Side chain substitutions in a minibinder for the acetyltransferase BA2847

The starting design is a 70-residue minibinder that rests two helices and a strand against its target, the GNAT family acetyltransferase BA2847 from Bacillaceae. All structures here are computed, so every effect on binding is a prediction rather than a measurement.

Target sequence: MRKEELSKKAYEGAIETERLILRELSTSDIQNVYEIVRQDLVGLGLRAGKGMSLKETAKYVNKFLEHWDRFGFGVFGLLDKTTGTFVGHCGLRYIEGTNDVEILYALESNQWGKGYATEASKASIRYAFEILKVSKLTARVKLANYRSKKVIERMGFEYLYDKNNNGIELSYYELFNK

Starting design: MKERFLKLALKLIKNLKDVGVSFKDDEDRRAFRRFFFAYVRKNYPEEERNRFRLDVKKEGDLWVVKAVVE

Co-folded model of the target and the binder:
Amino acid sequence: MRKEELSKKAYEGAIETERLILRELSTSDIQNVYEIVRQDLVGLGLRAGKGMSLKETAKYVNKFLEHWDRFGFGVFGLLDKTTGTFVGHCGLRYIEGTNDVEILYALESNQWGKGYATEASKASIRYAFEILKVSKLTARVKLANYRSKKVIERMGFEYLYDKNNNGIELSYYELFNK
Amino acid sequence: MKERFLKLALKLIKNLKDVGVSFKDDEDRRAFRRFFFAYVRKNYPEEERNRFRLDVKKEGDLWVVKAVVE
């Protein structure tokens, strides 16, 4: 058997983009994630609808870590390639109770408008389609989150429908592997 | 290292929850995890490989890993 996966450095380590390094989250990232998701502006785009406490953030991050361990893929921490600064998280996970893989991200609010969400998401999509070989991705975006809808649409996701999820109205999008 | 990981992955896949493998170093465990899922993606069609999971527990000083199929 040829060991092709052993020559593919990207999915055994960090993914590099023009400006970012995407690497697996760890427990050491909880404080960095907290500094971002504690902000109400960031929390508006997330399920909580407001800034998270440190305890809530630890639970949030630990679910991503468990996903990595259980399924071998997940959400990455995003580092600025030049400064090493933690600027957010972006990646993939199963939608609970389904076999659908969703893409999600959150960025430091002072980094919005720089194309980082698009850059990180494109890298995650390539990883999903080329390395994980999934056939389809889902994106779920709060109904009024027009910034994220534009990011998702720019990447080629197509709108499906709106659905209430436990009191939260979400727009569902999908993108098929070619 | 790759030959060892292959033997461990095959052992887990053959025996599933009945057999675990242990790692003292968490970095070694994560390297094995990457190898395991790369092997599964290479050797199984999508609907079968999506059923593989790893259960990971810390038991004292050891990381214990078992394969699960759902």

On the binder's second helix, Arg29 and Arg33 pair with target Asp69, Phe37 lies against target Arg70, Phe71 and Gly72, and Arg41 reaches target Ile131 and Leu132. The third helix sits by target Lys133 through Ser135, and Leu54 on the second strand shares a backbone hydrogen bond with target Arg70. Residues belong to the binder unless marked as the target's.

Problem. Ser22 on the first strand has no lasting target contact, and Asn50 on the third helix grazes target Tyr94. Label the mutant with Ser22 to Ala and Asn50 to Gln as gain, loss or neutral for binding.

Solution. A predicted gain, and this mutant becomes the working design. Gln50 rests on target Tyr94 and Asn99 and hydrogen bonds to the backbone of target Thr98. Its longer reach may help, though neither substitution is tested alone.

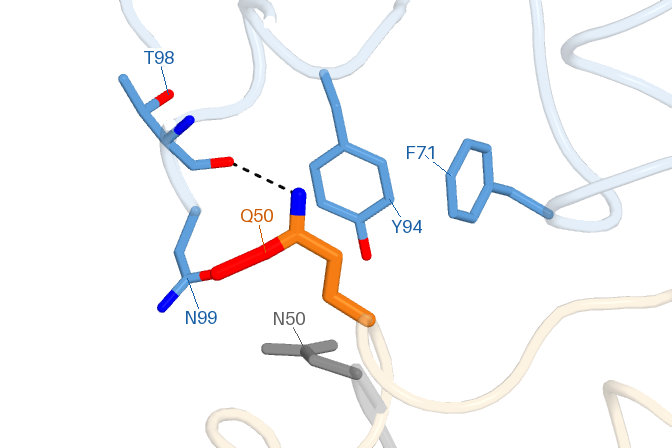
Asn50 to Gln near target Tyr94, Thr98 and Asn99, with the old side chain gray, the new one orange and target residues blue. These views use one predicted model apiece and draw its polar contacts as dashes; the text counts only contacts that most of the models share.

Problem. Glu46, on the third helix, touches target Val134 and hydrogen bonds to target Ser135. Would Glu46 to Leu make a stronger or a weaker candidate?

Solution. Neither; it seems equivalent in the model. Leu46 only brushes target Leu132 and Lys133, and Arg49 and Gln50 lose hydrogen bonds. New salt bridges, from Arg34 to target Glu24 and Asp55 to target Arg70, may compensate.

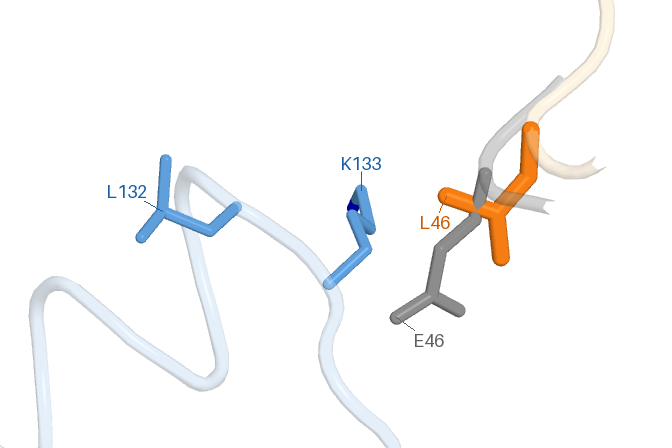
Glu46 to Leu near target Leu132 and Lys133, with the old binder laid onto the new pose.

Problem. Phe37 covers target Arg70, Phe71 and Gly72, while Phe52 on the second strand skims the first two. Does Phe37 to Leu with Phe52 to Ile reduce affinity?

Solution. Yes, predicted affinity falls sharply. The mutant cannot be placed reliably on the target, so its contacts are unknown. The rings may supply packing surface or support the binder's fold.

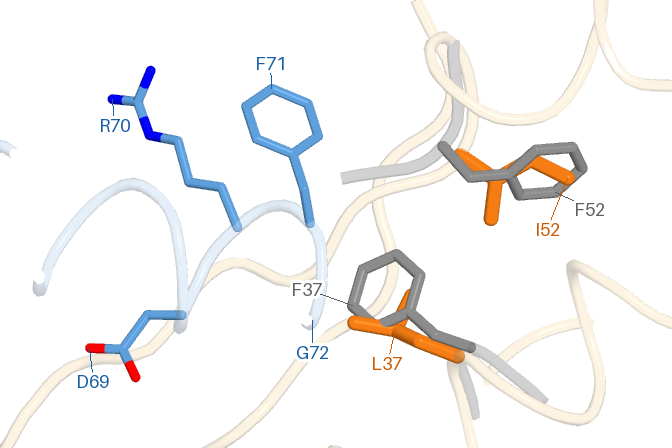
Phe37 to Leu and Phe52 to Ile, with target Asp69 through Gly72.

Problem. Glu46 meets target Val134 and Ser135, and Gln50 meets target Tyr94, Thr98 and Asn99. Explain what Glu46 to Ser with Gln50 to Ser does to binding.

Solution. It leaves modelled binding about unchanged. The short serines scarcely reach target Lys133 and Tyr94, while Arg33, Arg34 and Arg41 gain polar contacts. The contacts given up appear replaceable.

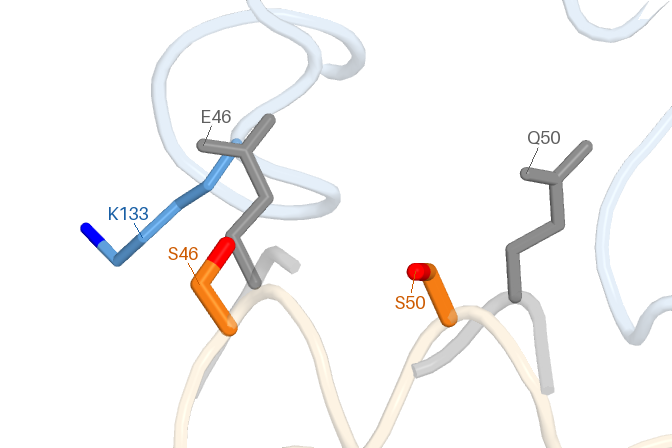
Glu46 to Ser and Gln50 to Ser, with target Lys133 and the old binder laid onto the new pose.

Problem. The working design still has Glu46 against target Val134 and Ser135. Does Glu46 to Ala improve binding, or is it a liability?

Solution. Neither; it is predicted to be neutral. Ala46 has no lasting contact, and the same three arginines gain polar partners, suggesting that the glutamate adds little on balance.

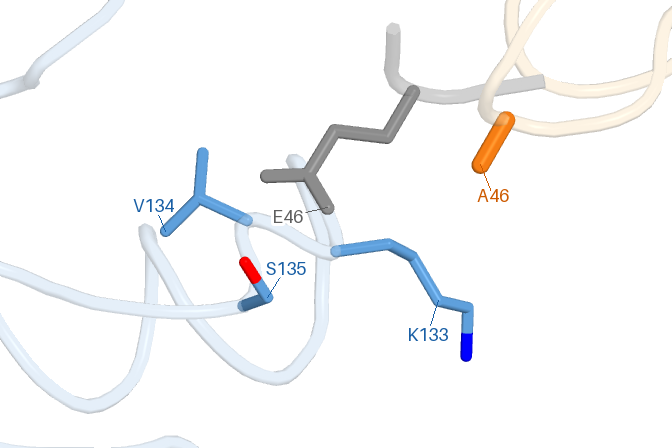
Glu46 to Ala, with target Lys133, Val134 and Ser135.

Problem. Phe37 lies on target Arg70 through Gly72, and Arg41 bonds to the backbone of target Ile131 and leans on target Leu132. Is it true that Phe37 to Leu with Arg41 to Trp would leave binding unaffected?

Solution. No, computed binding drops steeply. The binder shifts, Leu37 misses target Arg70, and Trp41 settles against target Phe71, Phe73 and Leu132. Nonpolar packing apparently cannot replace what is removed, though either substitution could be responsible.

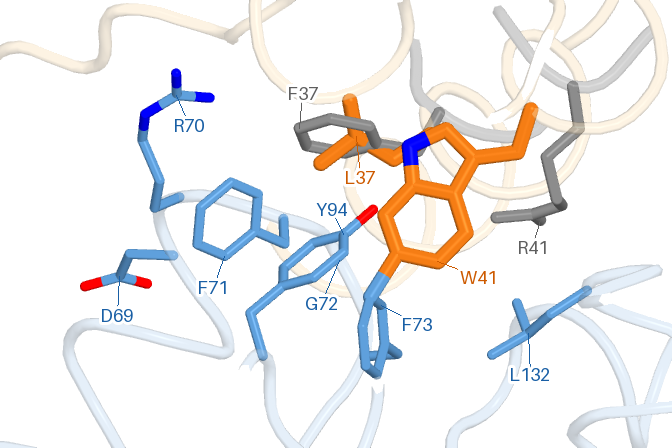
Arg41 to Trp and Phe37 to Leu, with target Arg70, Phe71, Phe73 and Leu132.

Problem. On the second helix, Arg29 forms a salt bridge with target Asp69, and Arg34 brushes target Tyr11. Label Arg29 to Asn with Arg34 to Ile as gain, loss or neutral.

Solution. A large predicted loss. Neither new residue keeps hold of the target, and the binder moves. Removing two positive charges near target Asp69 and Glu24 probably weakens the attraction to this acidic patch.

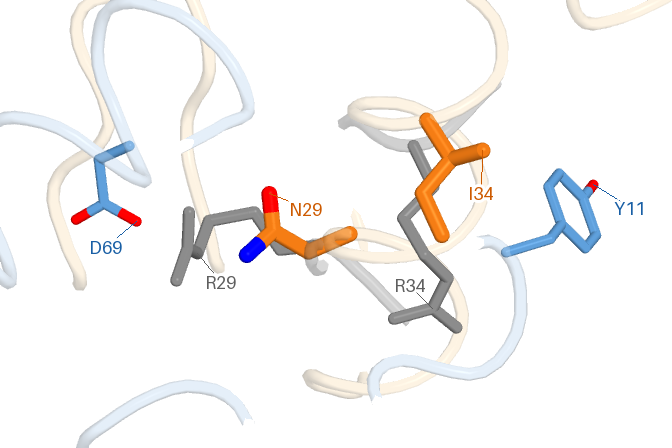
Arg34 to Ile and Arg29 to Asn, with target Tyr11 and Asp69.

Problem. Arg49, on the third helix, hydrogen bonds to the backbone of target Leu132 and Lys133. Would Arg49 to Phe make a stronger or a weaker candidate?

Solution. Stronger, the prediction suggests, and it joins the working design. Phe49 lies against the same two residues, whose nonpolar carbons probably suit a ring. Arg41 now bonds to the backbone of target Phe71 and Gly72, Arg34 pairs with target Glu24, and Glu46 gives up its bonds to target Ser135.

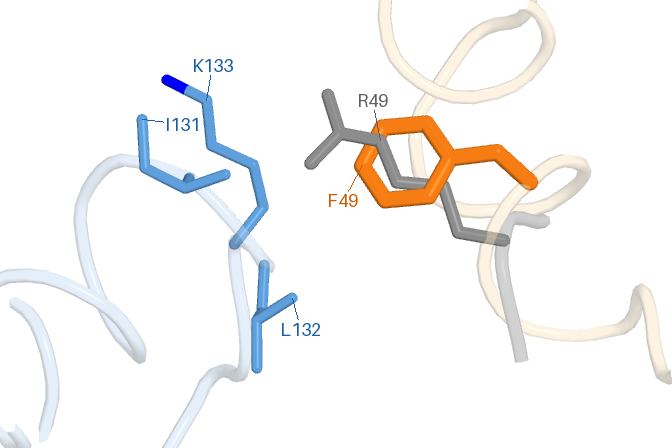
Arg49 to Phe near target Ile131, Leu132 and Lys133, with the old binder laid onto the new pose.

Problem. Arg41 holds the backbone of target Phe71 and Gly72, while Val56 on the second strand grazes target Asp69. Does Arg41 to Val with Val56 to Arg reduce affinity?

Solution. Yes, it reduces predicted affinity. Val41 touches target Leu132 and Lys133, but its side chain cannot hydrogen bond. Arg56 gains a salt bridge with target Asp69, which may cushion the loss.

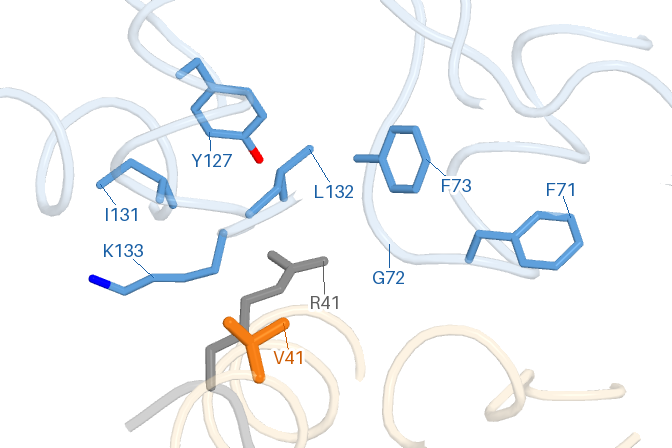
Arg41 to Val, with target Phe71, Gly72, Leu132 and Lys133.

Problem. Besides making those backbone bonds, Arg41 rests on target Leu132. Explain what Arg41 to Lys does to binding.

Solution. It severely impairs modelled binding. Lys41 keeps the charge but hardly touches target Ile131 and Leu132. The site probably needs arginine's longer reach and flat guanidinium group, which can donate hydrogen bonds to neighboring carbonyls.

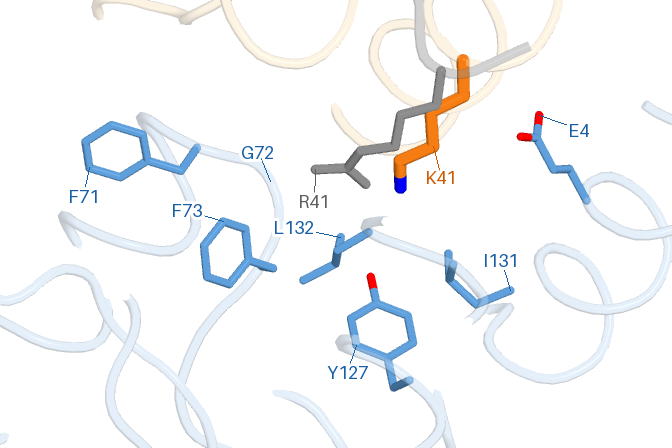
Arg41 to Lys, with target Phe71, Gly72, Ile131 and Leu132.

Problem. Arg33 bridges target Glu24 and Asp69 and lies against target Trp68, bonding to its backbone. Arg53, on the second strand, touches target Phe71 and the like-charged target Arg70. Does Arg33 to His with Arg53 to Val improve binding, or is it a liability?

Solution. It is a serious predicted liability, and no dependable bound arrangement emerges. Histidine is shorter and mostly uncharged, so lost salt bridges may outweigh any repulsion relieved at position 53.

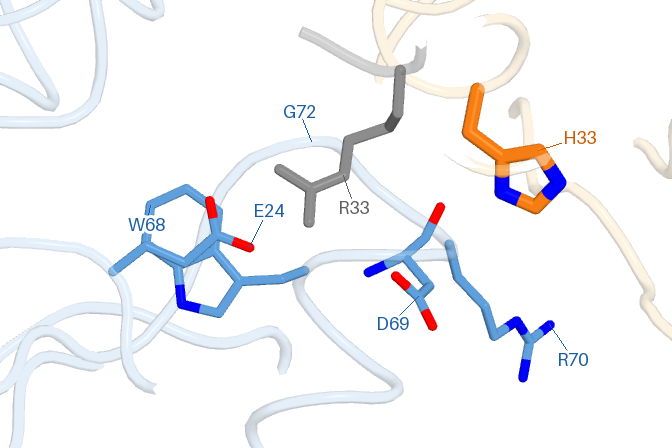
Arg33 to His, with target Glu24, Trp68 and Asp69.

Problem. Ala38 on the second helix touches target Tyr11, and Glu46 now rests on target Lys133. Is it true that Ala38 to Phe with Glu46 to Trp would leave binding unaffected?

Solution. Yes, essentially unaffected in the model. Phe38 stays on target Tyr11, and Trp46 spreads across a patch including target Phe73, Tyr94 and Val101. Arg41 loses its backbone bonds, however, perhaps cancelling the added packing.

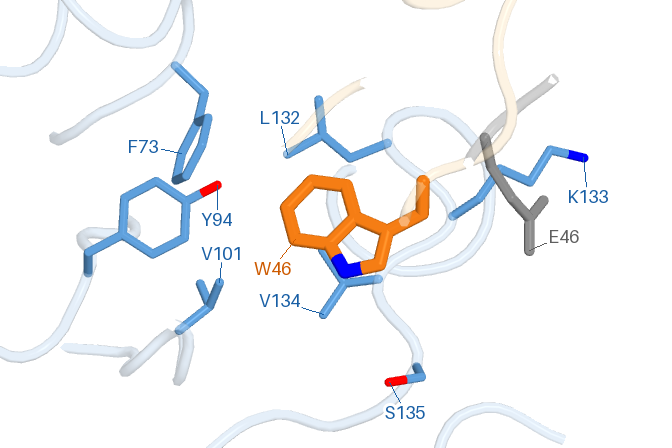
Glu46 to Trp, with target Phe73, Tyr94, Val101 and Leu132 through Ser135.

Problem. Val40 on the second helix has no lasting target contact, and Phe49 lies on target Leu132 and Lys133. Label Val40 to Leu with Phe49 to Tyr as gain, loss or neutral.

Solution. A predicted loss. Leu40 stays off the target, Tyr49 trades packing for hydrogen bonds to the backbone of those two residues, and Arg41 loses its backbone bonds. As with Arg49, a polar tip may suit this spot less well, though Leu40 could contribute.

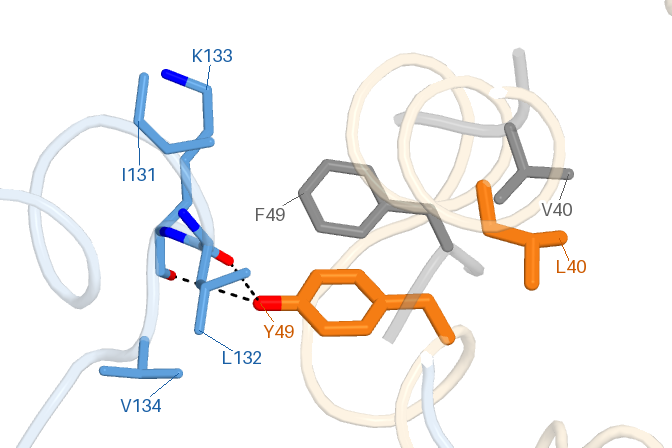
Phe49 to Tyr and Val40 to Leu, with target Ile131 through Val134.

Problem. Start again from Phe49 against target Leu132 and Lys133. Would Phe49 to Val make a stronger or a weaker candidate?

Solution. Weaker, by prediction. Val49 makes no sustained contact, and neighboring Gln50 loses its bonds to the backbone of target Leu132 and Lys133. Valine is nonpolar but probably too short.

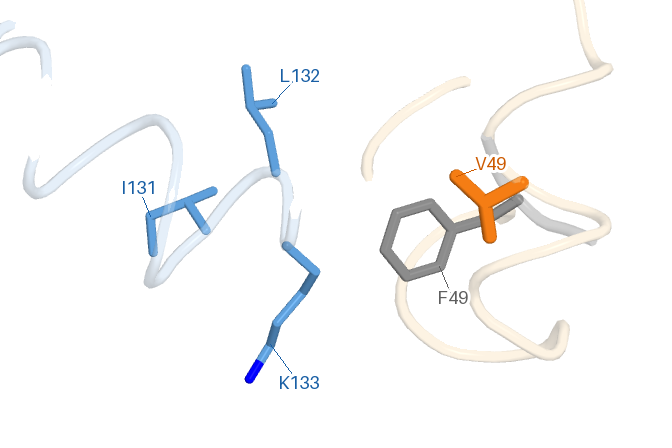
Phe49 to Val, with target Ile131, Leu132 and Lys133.

Problem. Arg33 pairs with target Glu24 and Asp69, and the binder's terminal Glu70 pairs with target Arg70. Does Arg33 to Val with Glu70 to Val reduce affinity?

Solution. Yes, it greatly reduces computed affinity. Val33 only skims target Trp68, Asp69 and Gly72, and Val70 finds no stable partner. Lost charge pairing is the likely cause, at either site or both.

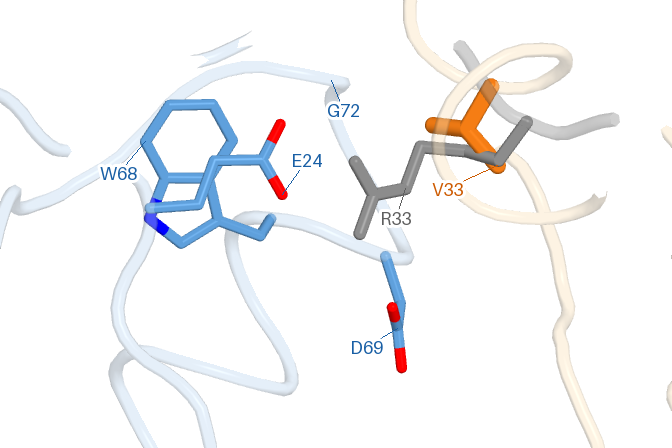
Arg33 to Val, with target Glu24, Trp68, Asp69 and Gly72.

Problem. Arg41 bonds to target Phe71 and Gly72, and Glu70 has its salt bridge to target Arg70. Explain what Arg41 to Leu with Glu70 to Trp does to binding.

Solution. It is expected to impair binding badly. Leu41 just grazes target Ile131, Trp70 lies on target Tyr94 and Asn99, and Asp55 loses its own bridge to target Arg70. The lysine mutant suggests that removing Arg41 could explain much of this.

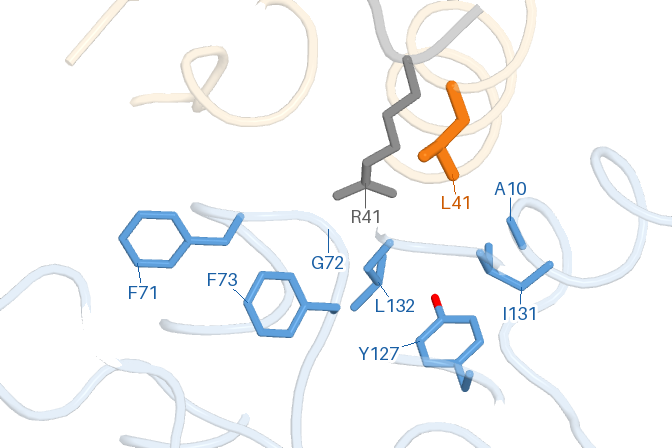
Arg41 to Leu, with target Phe71, Gly72, Ile131 and Leu132.

Problem. Arg33 engages target Glu24, Trp68 and Asp69, and Gln50 bonds to the backbone of target Leu132 and Lys133. Does Arg33 to Leu with Gln50 to Tyr improve binding, or is it a liability?

Solution. It is a major liability in the prediction, with a placement too uncertain to show contacts. Leucine cannot form salt bridges, so position 33 is again suspect, although it never changes alone.

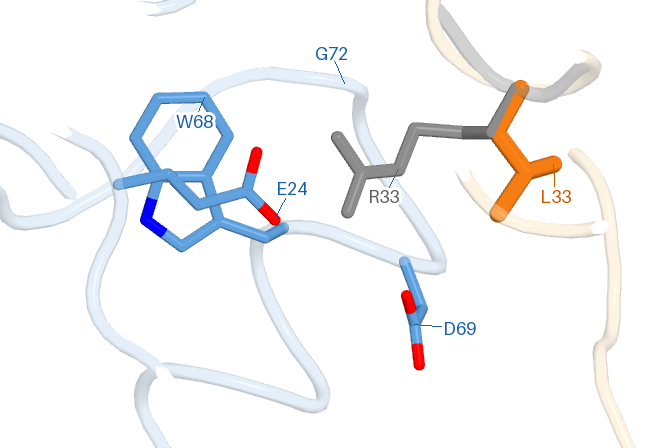
Arg33 to Leu near target Glu24, Trp68 and Asp69, with the mutant laid onto the earlier design's pose.

Problem. Asp18 sits in a loop without lasting target contact, and Glu46 touches target Lys133. Is it true that Asp18 to Glu with Glu46 to Pro would leave binding unaffected?

Solution. No, predicted binding rises, and both substitutions enter the working design. Glu18 remains off the target, Pro46 still touches target Lys133, and Arg41 adds a hydrogen bond to target Tyr127. Contacts at the changed positions do not explain the gain; proline may stiffen the local backbone.

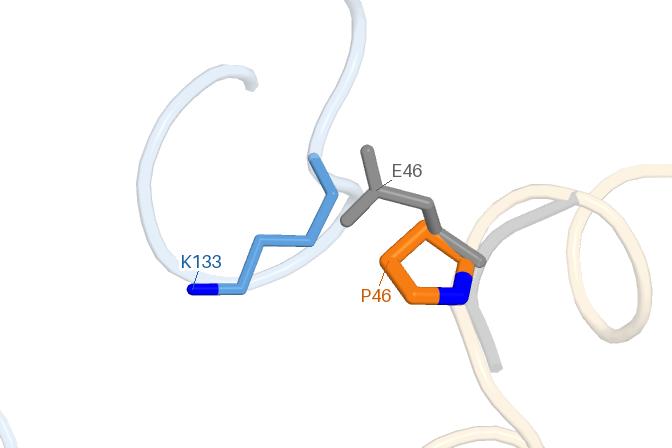
Glu46 to Pro, with target Lys133.

This mutant is the best overall and is predicted to bind far better than the start, through a confidently modelled interface. It carries Asp18 to Glu, Ser22 to Ala, Glu46 to Pro, Arg49 to Phe and Asn50 to Gln.

Final design: MKERFLKLALKLIKNLKEVGVAFKDDEDRRAFRRFFFAYVRKNYPPEEFQRFRLDVKKEGDLWVVKAVVE

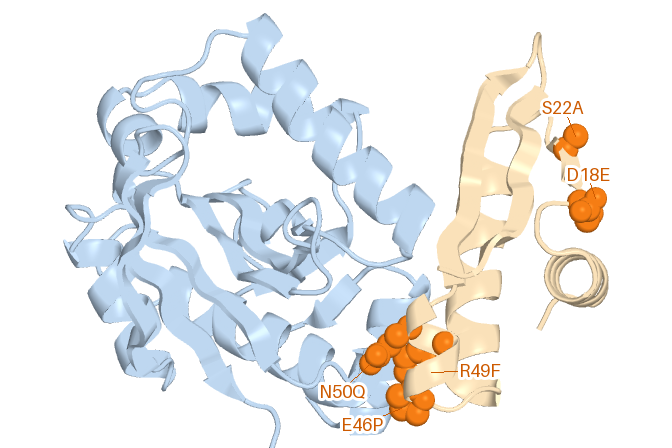
The whole final complex, with the target pale blue, the binder pale orange and side chains that differ from the start as orange spheres.

The predictions favor a binder anchored by its second helix. The clearest preference is for arginine at 41, bonding to target Tyr127 and the backbone of target Phe71 and Gly72. Paired substitutions also support Arg33, flanked by Arg29 and Arg34, against target Glu24 and Asp69, and the ring of Phe37 over target Arg70 through Gly72. Acidic Asp55 and Glu70 complement target Arg70, though their separate worth is untested.

On the third helix, the predictions favor a large nonpolar ring at 49, against target Leu132 and Lys133. Position 46 accepts many side chains, with proline in the best design, and Gln50 offers hydrogen bonds. They argue against shrinking Phe49 or giving it a polar tip, swapping Arg41 even for lysine, and trading the second helix's arginines for nonpolar residues.